Side-chain preferences of a nanobody against a Salmonella DUF1311 protein

The surface covered by the nanobody is a helical face of the DUF1311 domain-containing protein from Salmonella enterica, where acidic and basic side chains lie alongside nonpolar ones. All structures and effects described here come from computation, with no experimental measurement.

Target sequence: MKKALILCLMFSFSSMADQYSACIDKSDGVTSNIRDCDVQEMERLDHLLNKAYKHIINELKQNEQPEQVNRLKEAQRAWLKYRDANCGFIYSETGGTIDLLNGDGCIIEMTKDRAKQLEEFAEQYD

Starting nanobody: QVQLQESGGGLVQAGGSLTLSCAVSGLTLSDYAAGWFRQAPGKEREFVAAISRSGFIAYYTDSVKGRFTISRDNAKNTVFLQMNSLKPEDTAVYYCAAFEGSFLSLIRGGVDDAYWGQGTQVTVSS

Structure prediction before any mutation:
């Protein structure tokens, strides 16, 4: 990977992290503005998760491990079902508007944790 | 064979309401995230709304927040879009989609590996 490509990746990565913090700062505590920031962060984390997931799937296919491909697909499907149900419970906890922010936090944290786990699995292949 | 069939489109006066339905066959909808997209003449297809597989988490594009409600009935294998306070700018072909991955991917738009319906025309006259 050339130095210019590395600088672009580092620059883009730093800009995205600053983007969430800056977005929250500009929200002025207004729930709808905070939720817009949360969606941007969820989308960033979902992308990272899918990148790691696809990397593992591709490596397993190249190594001719179709049963491991199926096991990871099943694990990911189960995890998605669990995250959506778990955070859905939080989105309904009080019936008030705070539930929206707490639920967003649940999605963000669970997606972040899964992305990290998949990135760690992906490291096994290089 | 997976099929998604939209219905409920038509001609409506500004300020009016329509309910779109998307009947799904060939898959168990409760295993899928779902969404609605629209395409106006001469424009790219755009995200309208997404809903988690449990039905508890929903997201909307800014221009429809407070006017549109996405819902699902997993027992009937059907997705809905309630459209209220319609504006001429809402005129488009509306497509439903079902996606095996995260509903967060639908929010980003352009999910090519989703299952798509044929579309239903909504025309809002001024």
């Amino acid at each position: 990977m050339k130095k210019a490509l590395i600088l672009c990746l580092m620059f883009s990565f730093s800009s995205m992290a600053d983007q969430y913090s800056a977005c929250i700062d500009k929200s002025d505590g207004v729930t709808s503005n905070i939720r817009d920031c949360d969606v941007q962060e969820m989308e960033r984390l979902d992308h990272l998760l899918n990148k790691a997931y696809k990397h593992i799937i591709n490596e397993l296919k190249q190594n001719e491990q179709p049963e491991q491909v199926n096991r990871l697909k099943e694990a990911q499907r189960a995890w998605l079902k669990y995250r959506d149900a778990n955070c859905g419970f939080i989105y309904s906890e009080t019936g008030g508007t705070i539930d929206l922010l707490n639920g967003d936090g649940c999605i963000i944290e669970m997606t972040k944790d899964r992305a990290k786990q998949l990135e760690e699995f992906a490291e096994q292949y290089d | 064979q997976v099929q998604l069939q939209e219905s409920g489109g038509g001609l409506v006066q500004a300020g009016g309401s329509l309910t779109l339905s998307c009947a799904v066959s060939g898959l168990t909808l409760s295993d899928y995230a779902a969404g609605w997209f629209r395409q106006a003449p001469g424009k790219e297809r755009e995200f309208v709304a997404a809903i988690s597989r449990s039905g508890f988490i929903a997201y909307y594009t800014d221009s429809v927040k407070g006017r549109f409600t996405i819902s699902r009935d997993n027992a009937k294998n059907t997705v809905f879009l309630q459209m209220n306070s319609l504006k001429p700018e809402d005129t488009a072909v509306y497509y439903c989609a079902a996606f095996e991955g995260s509903f967060l991917s639908l929010i980003r738009g352009g999910v090519d590996d989703a299952y798509w319906g044929q579309g239903t025309q909504v025309t809002v006259s001024s």

Residues are numbered sequentially along each chain, without an antibody numbering scheme. Each step edits the working design, the best so far, and is compared with it.

The first step, E100K+L104K, alters two residues of the binder's CDR3 loop: E100 forms a salt bridge with target R77, and L104 rests against target M42 and D46. The variant ranks far lower and has no reliable pose. Lysine plausibly repels R77 at one site and is costly to bury at the other, but the two effects cannot be separated.

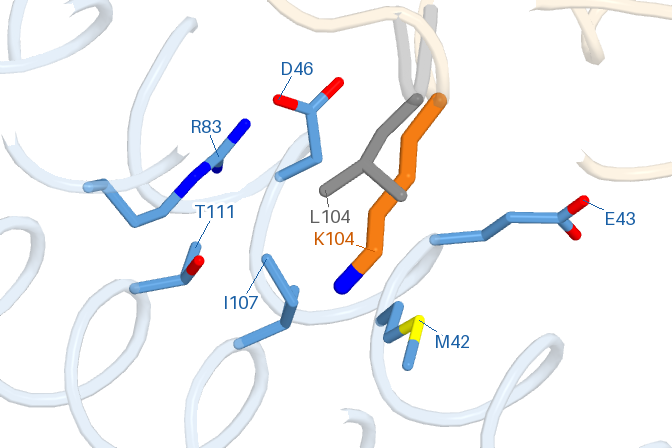
L104K near target M42, D46 and I107, with the old side chain gray, the new one orange and target residues blue. The close-ups each come from a single predicted structure, whose polar contacts are dashed; the text goes by what most predictions agree on, which may be fewer bonds.

F103I replaces a CDR3 ring that lies against target D84. Predicted affinity is lower. The binder cannot be placed with confidence; a branched side chain may fit this surface less well than a flat ring.

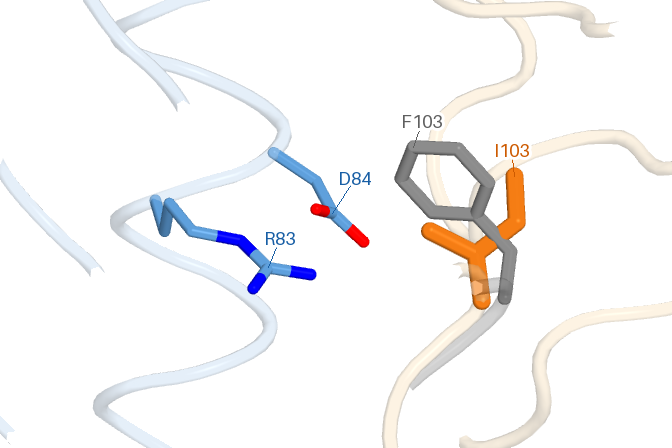
F103I beside target R83 and D84.

L104V+S105P changes the leucine over target M42 and D46, along with the serine that hydrogen-bonds to D46. The pair is computed to be unfavorable. No dependable pose emerges, and either valine's shorter reach or proline's rigidity and lack of a hydrogen-bond donor could be responsible.

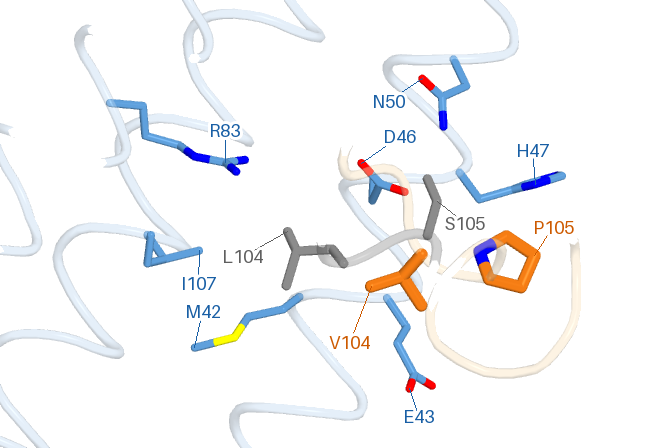
L104V+S105P with target M42, D46 and H47.

In CDR2, Y59K removes a tyrosine that contacts target V39 and M42 and hydrogen-bonds to target Y91 and D104. The ranking is essentially unchanged, and the edit is not kept. The lysine pairs with target E43 in a shifted pose, where binder F56 gains target R35 and Y91 while contacts with target D84, G88 and R83 are lost. The gains and losses appear to cancel.

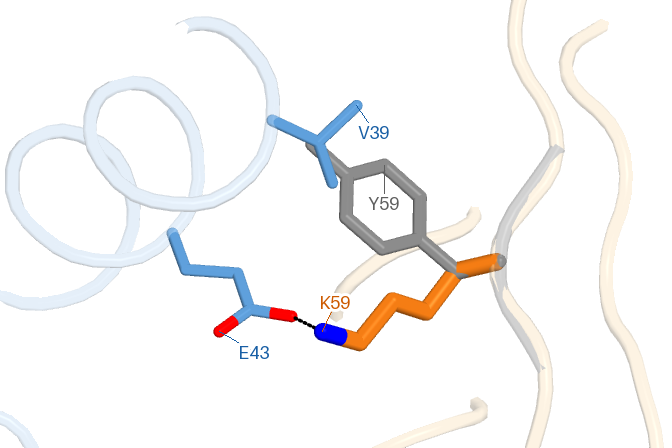
Y59K with target V39 and E43.

L104Q puts an amide in place of the leucine touching target M42 and D46. This variant is inferior by the score. Its pose is uncertain, but the single edit suggests that the site prefers a nonpolar side chain.

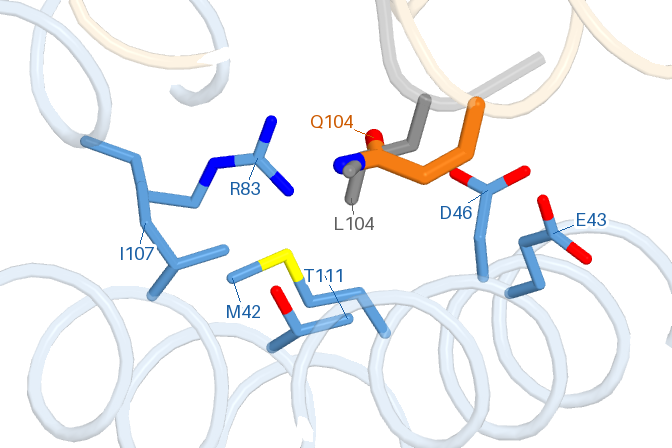
L104Q among target M42, D46 and I107.

F56A+L104H edits the same leucine and trims the CDR2 ring lying on target G88. Together they are predicted to destabilize the complex greatly. With no trustworthy pose, lost packing at 56 and added polarity at 104 both remain possible causes.

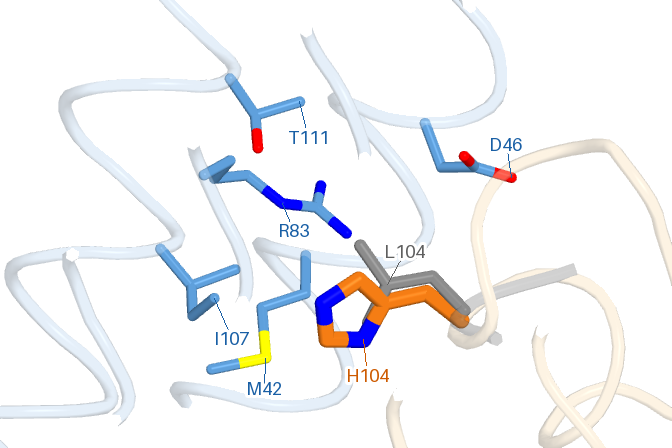
L104H near target M42, D46 and R83.

E100Q neutralizes the binder's salt-bridge partner for target R77. The design ranks lower. No clear pose results, yet glutamine is so close to glutamate in size that the charge is probably what matters.

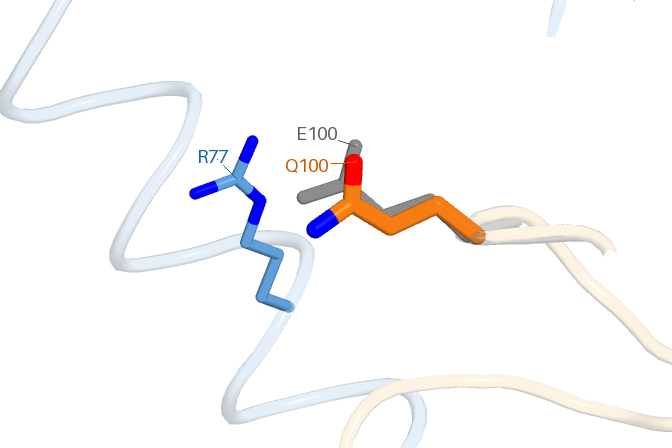
E100Q opposite target R77.

F56E exchanges the ring over target G88 for a carboxylate. Predicted affinity is higher, and this becomes the working design. E56 keeps the G88 contact and adds a hydrogen bond to target S92, a likely source of the gain.

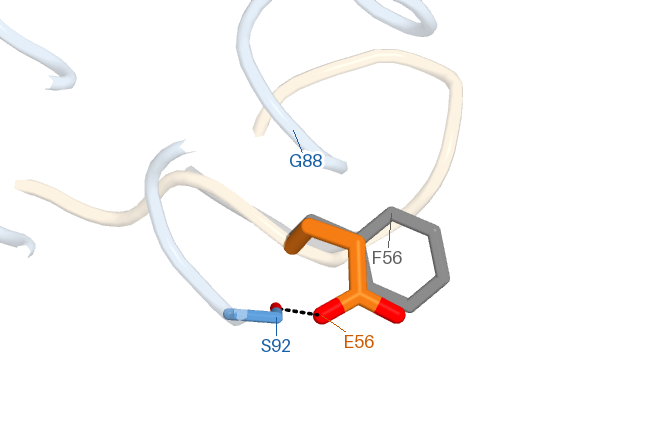
F56E with target G88 and S92.

E56L+S102N replaces that glutamate and the CDR3 serine hydrogen-bonded to target R83. The result is far inferior by the score. The binder's placement is unresolved; leucine cannot make the side-chain bond to S92, and asparagine may not fit where serine does.

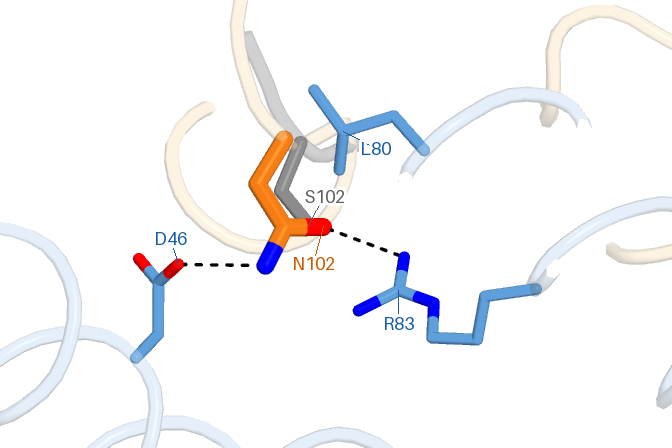
S102N near target D46, L80 and R83.

L104F enlarges the side chain that meets target M42 and D46. It is computed to be strongly unfavorable. The variant finds no convincing pose, perhaps because the ring is too bulky for the way this design, carrying E56, sits on the target.

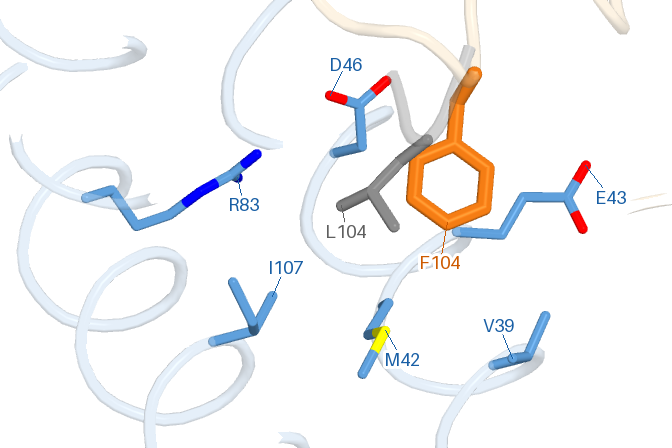
L104F among target V39, M42, E43 and D46.

I57M alters a CDR2 residue nestled against target C87, G88, Y91 and I107. The edit is predicted to destabilize the complex. Methionine retains Y91 and I107 and reaches target D84 but gives up C87 and G88, suggesting that compact isoleucine fills the space better.

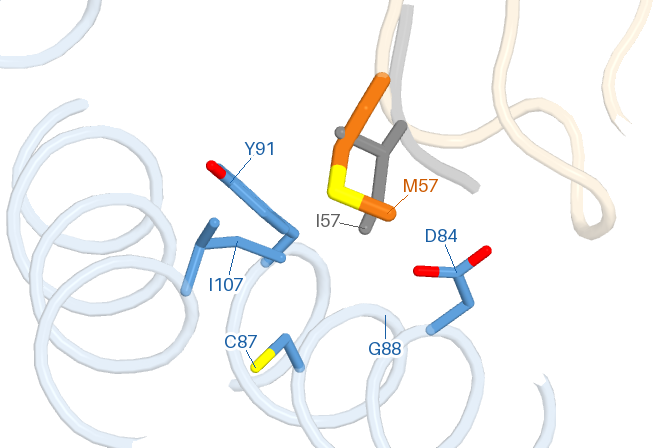
I57M with target D84, C87, G88, Y91 and I107.

G101H+F103R changes a glycine that grazes target L80 and the ring on target D84. Predicted affinity is much lower. Although arginine could in principle pair with D84, no reliable pose supports this; losing the ring or the glycine's flexibility may disturb the loop.

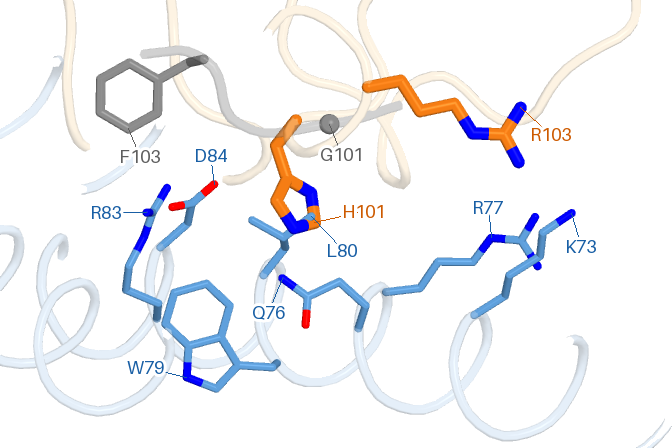
G101H+F103R near target R77, L80, R83 and D84.

Y59T shortens the tyrosine, which in the working design leans on target V39. The variant ranks far lower. Its pose is undetermined, but threonine may be too short either to cover V39 or to find a substitute partner as lysine does.

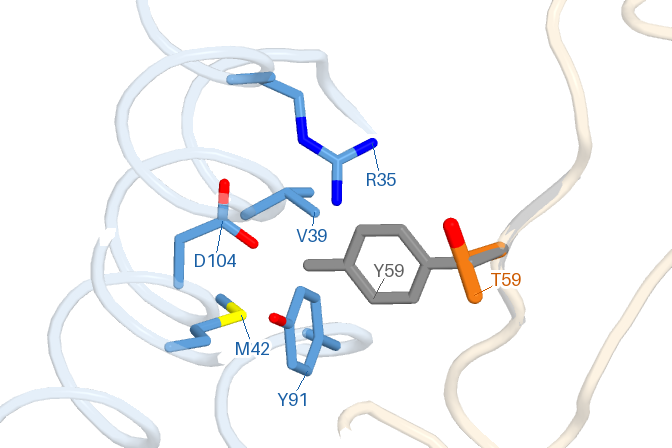
Y59T with target V39, M42, Y91 and D104.

S54N+G110D edits two peripheral residues: S54 only brushes target D84, and G110 has no consistent contact. The pair is superior by the score and is carried forward. N54 lightly touches target D84 and A85, and D110 skims target H47. The backbone of binder S105 gains a hydrogen bond to target D46, while E56 loses its contacts with G88 and S92. These changes do not clearly explain the gain.

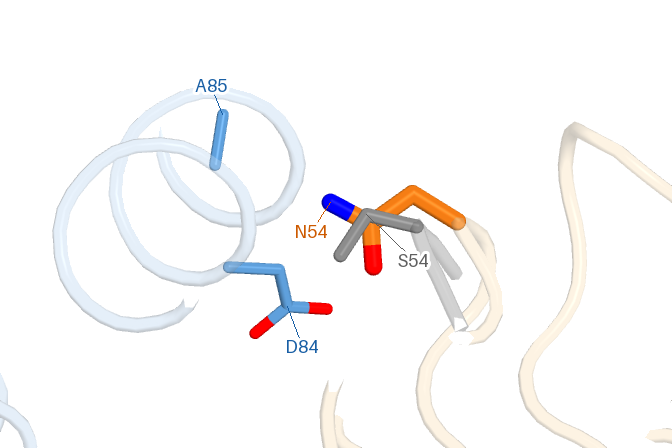
S54N beside target D84 and A85.

D31Y+I107W places large aromatics at binder D31, in CDR1 and just touching target K81, and binder I107, at the fringe of target V39 and E43. The combination is computed to be highly unfavorable. It yields no credible pose, so crowding at either edge is only a conjecture.

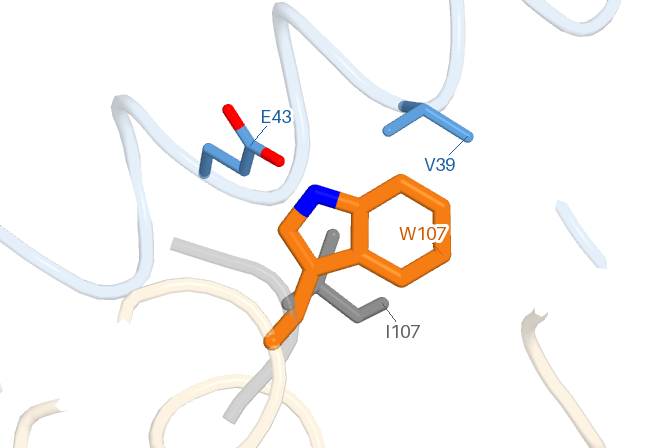
Binder I107W near target V39 and E43.

N54H+R108F changes the asparagine near target D84 and A85, and an arginine that forms a salt bridge with target D46, lies along target E43 and H47, and hydrogen-bonds to the E43 backbone. Predicted affinity is far lower. F108 settles on target V39, M42 and E43, H54 grazes target K81, and binder R53 loses both its K81 contact and its salt bridge with D84. The new packing apparently cannot repay the lost charge pairing.

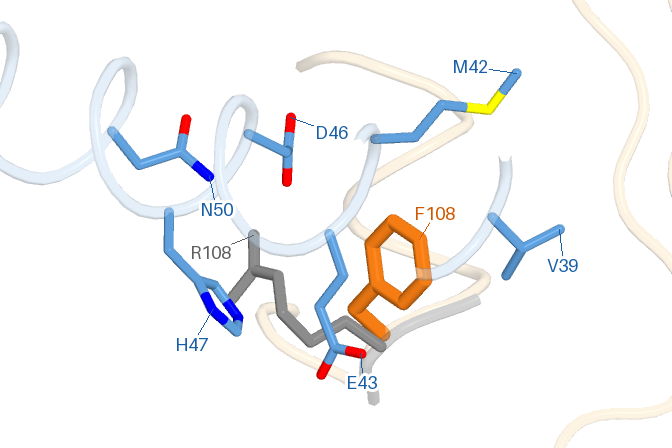
R108F with target V39, M42, E43 and D46.

E56F+L104F restores the ring at 56, where glutamate now only skirts target G88 and S92, and enlarges the leucine lying against target M42, D46 and I107. The pair is predicted to stabilize the complex and enters the working design. The pose shifts: F104 spreads over target V39, M42, E43 and D46, while F56 meets target Y91 and makes a backbone hydrogen bond to target R35. Binder D31, R53 and N54 gain contacts around target K81 and D84, and binder I57 leaves G88 and Y91. Since L104F alone ranks far lower in an earlier background, the ring probably needs this altered seating, which F56, N54 or D110 may permit.

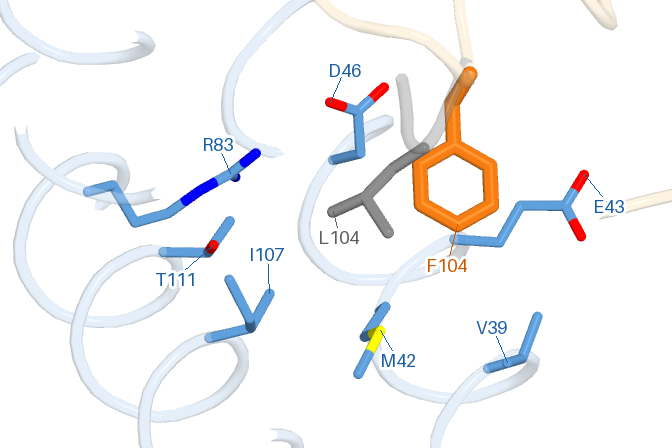
L104F against target V39, M42, E43 and D46.

E100Q+F104L removes the charge paired with target R77 and the ring covering target V39, M42, E43 and D46. The variant is greatly inferior by the score and is not kept. Q100 still touches R77 but forms no salt bridge, and L104 no longer reaches V39, though binder I57 regains target Y91. Both losses may contribute, and the earlier result for E100Q alone supports a role for the charge.

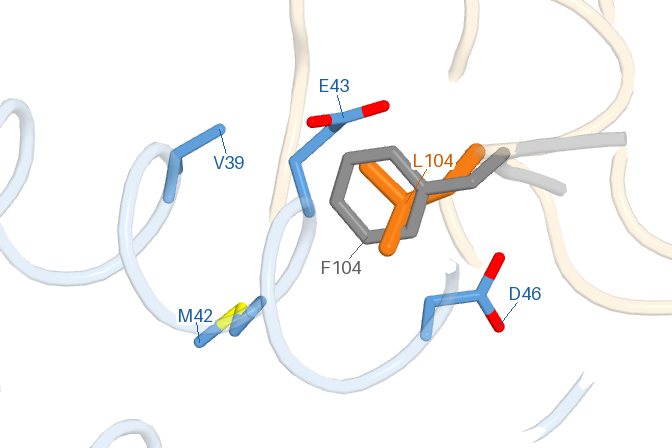
F104L with target V39, M42, E43 and D46.

The best design overall carries S54N+L104F+G110D, with position 56 back at its original phenylalanine. It ranks far higher than the start, and its interface is modelled with confidence.

Final nanobody: QVQLQESGGGLVQAGGSLTLSCAVSGLTLSDYAAGWFRQAPGKEREFVAAISRNGFIAYYTDSVKGRFTISRDNAKNTVFLQMNSLKPEDTAVYYCAAFEGSFFSLIRGDVDDAYWGQGTQVTVSS

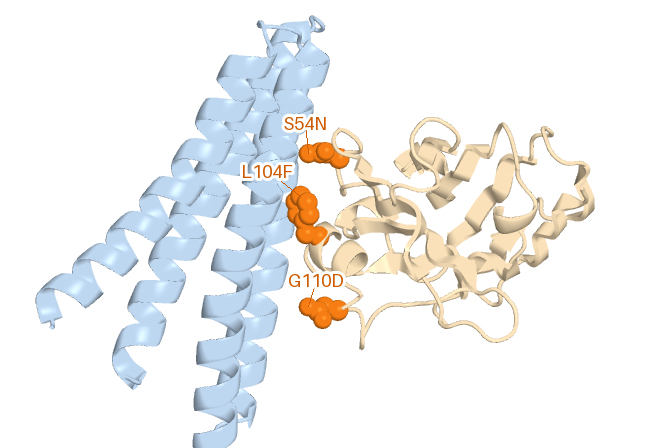
The whole final complex, with the target pale blue, the binder pale orange and side chains that differ from the start as orange spheres.

The predictions favor a binder that covers the patch around target V39 and M42 with largely nonpolar side chains, here I57, Y59 and F104. Leucine suits position 104 in the earlier pose, and phenylalanine is favored only in the shifted one, with F56 against target Y91. Glutamate at 56 is favorable in the earlier pose, where it can reach target S92. Position 103 fares best as phenylalanine, although the final contacts do not show why.

Around this patch, the predictions favor complementary charges: binder E100 and D113 with target R77, binder D110 with target K54, and binder R53 and R108 with target D84 and D46, respectively. Of these, only E100 is tested by a single edit. Small polar binder residues add hydrogen bonds, N54 to the D84 backbone and S102 to D46. The changes to avoid are neutralizing E100, making 104 polar, shortening 59 to threonine and replacing I57 with methionine, and, on the weaker evidence of paired edits, placing large aromatics at binder positions 31, 107 or 108.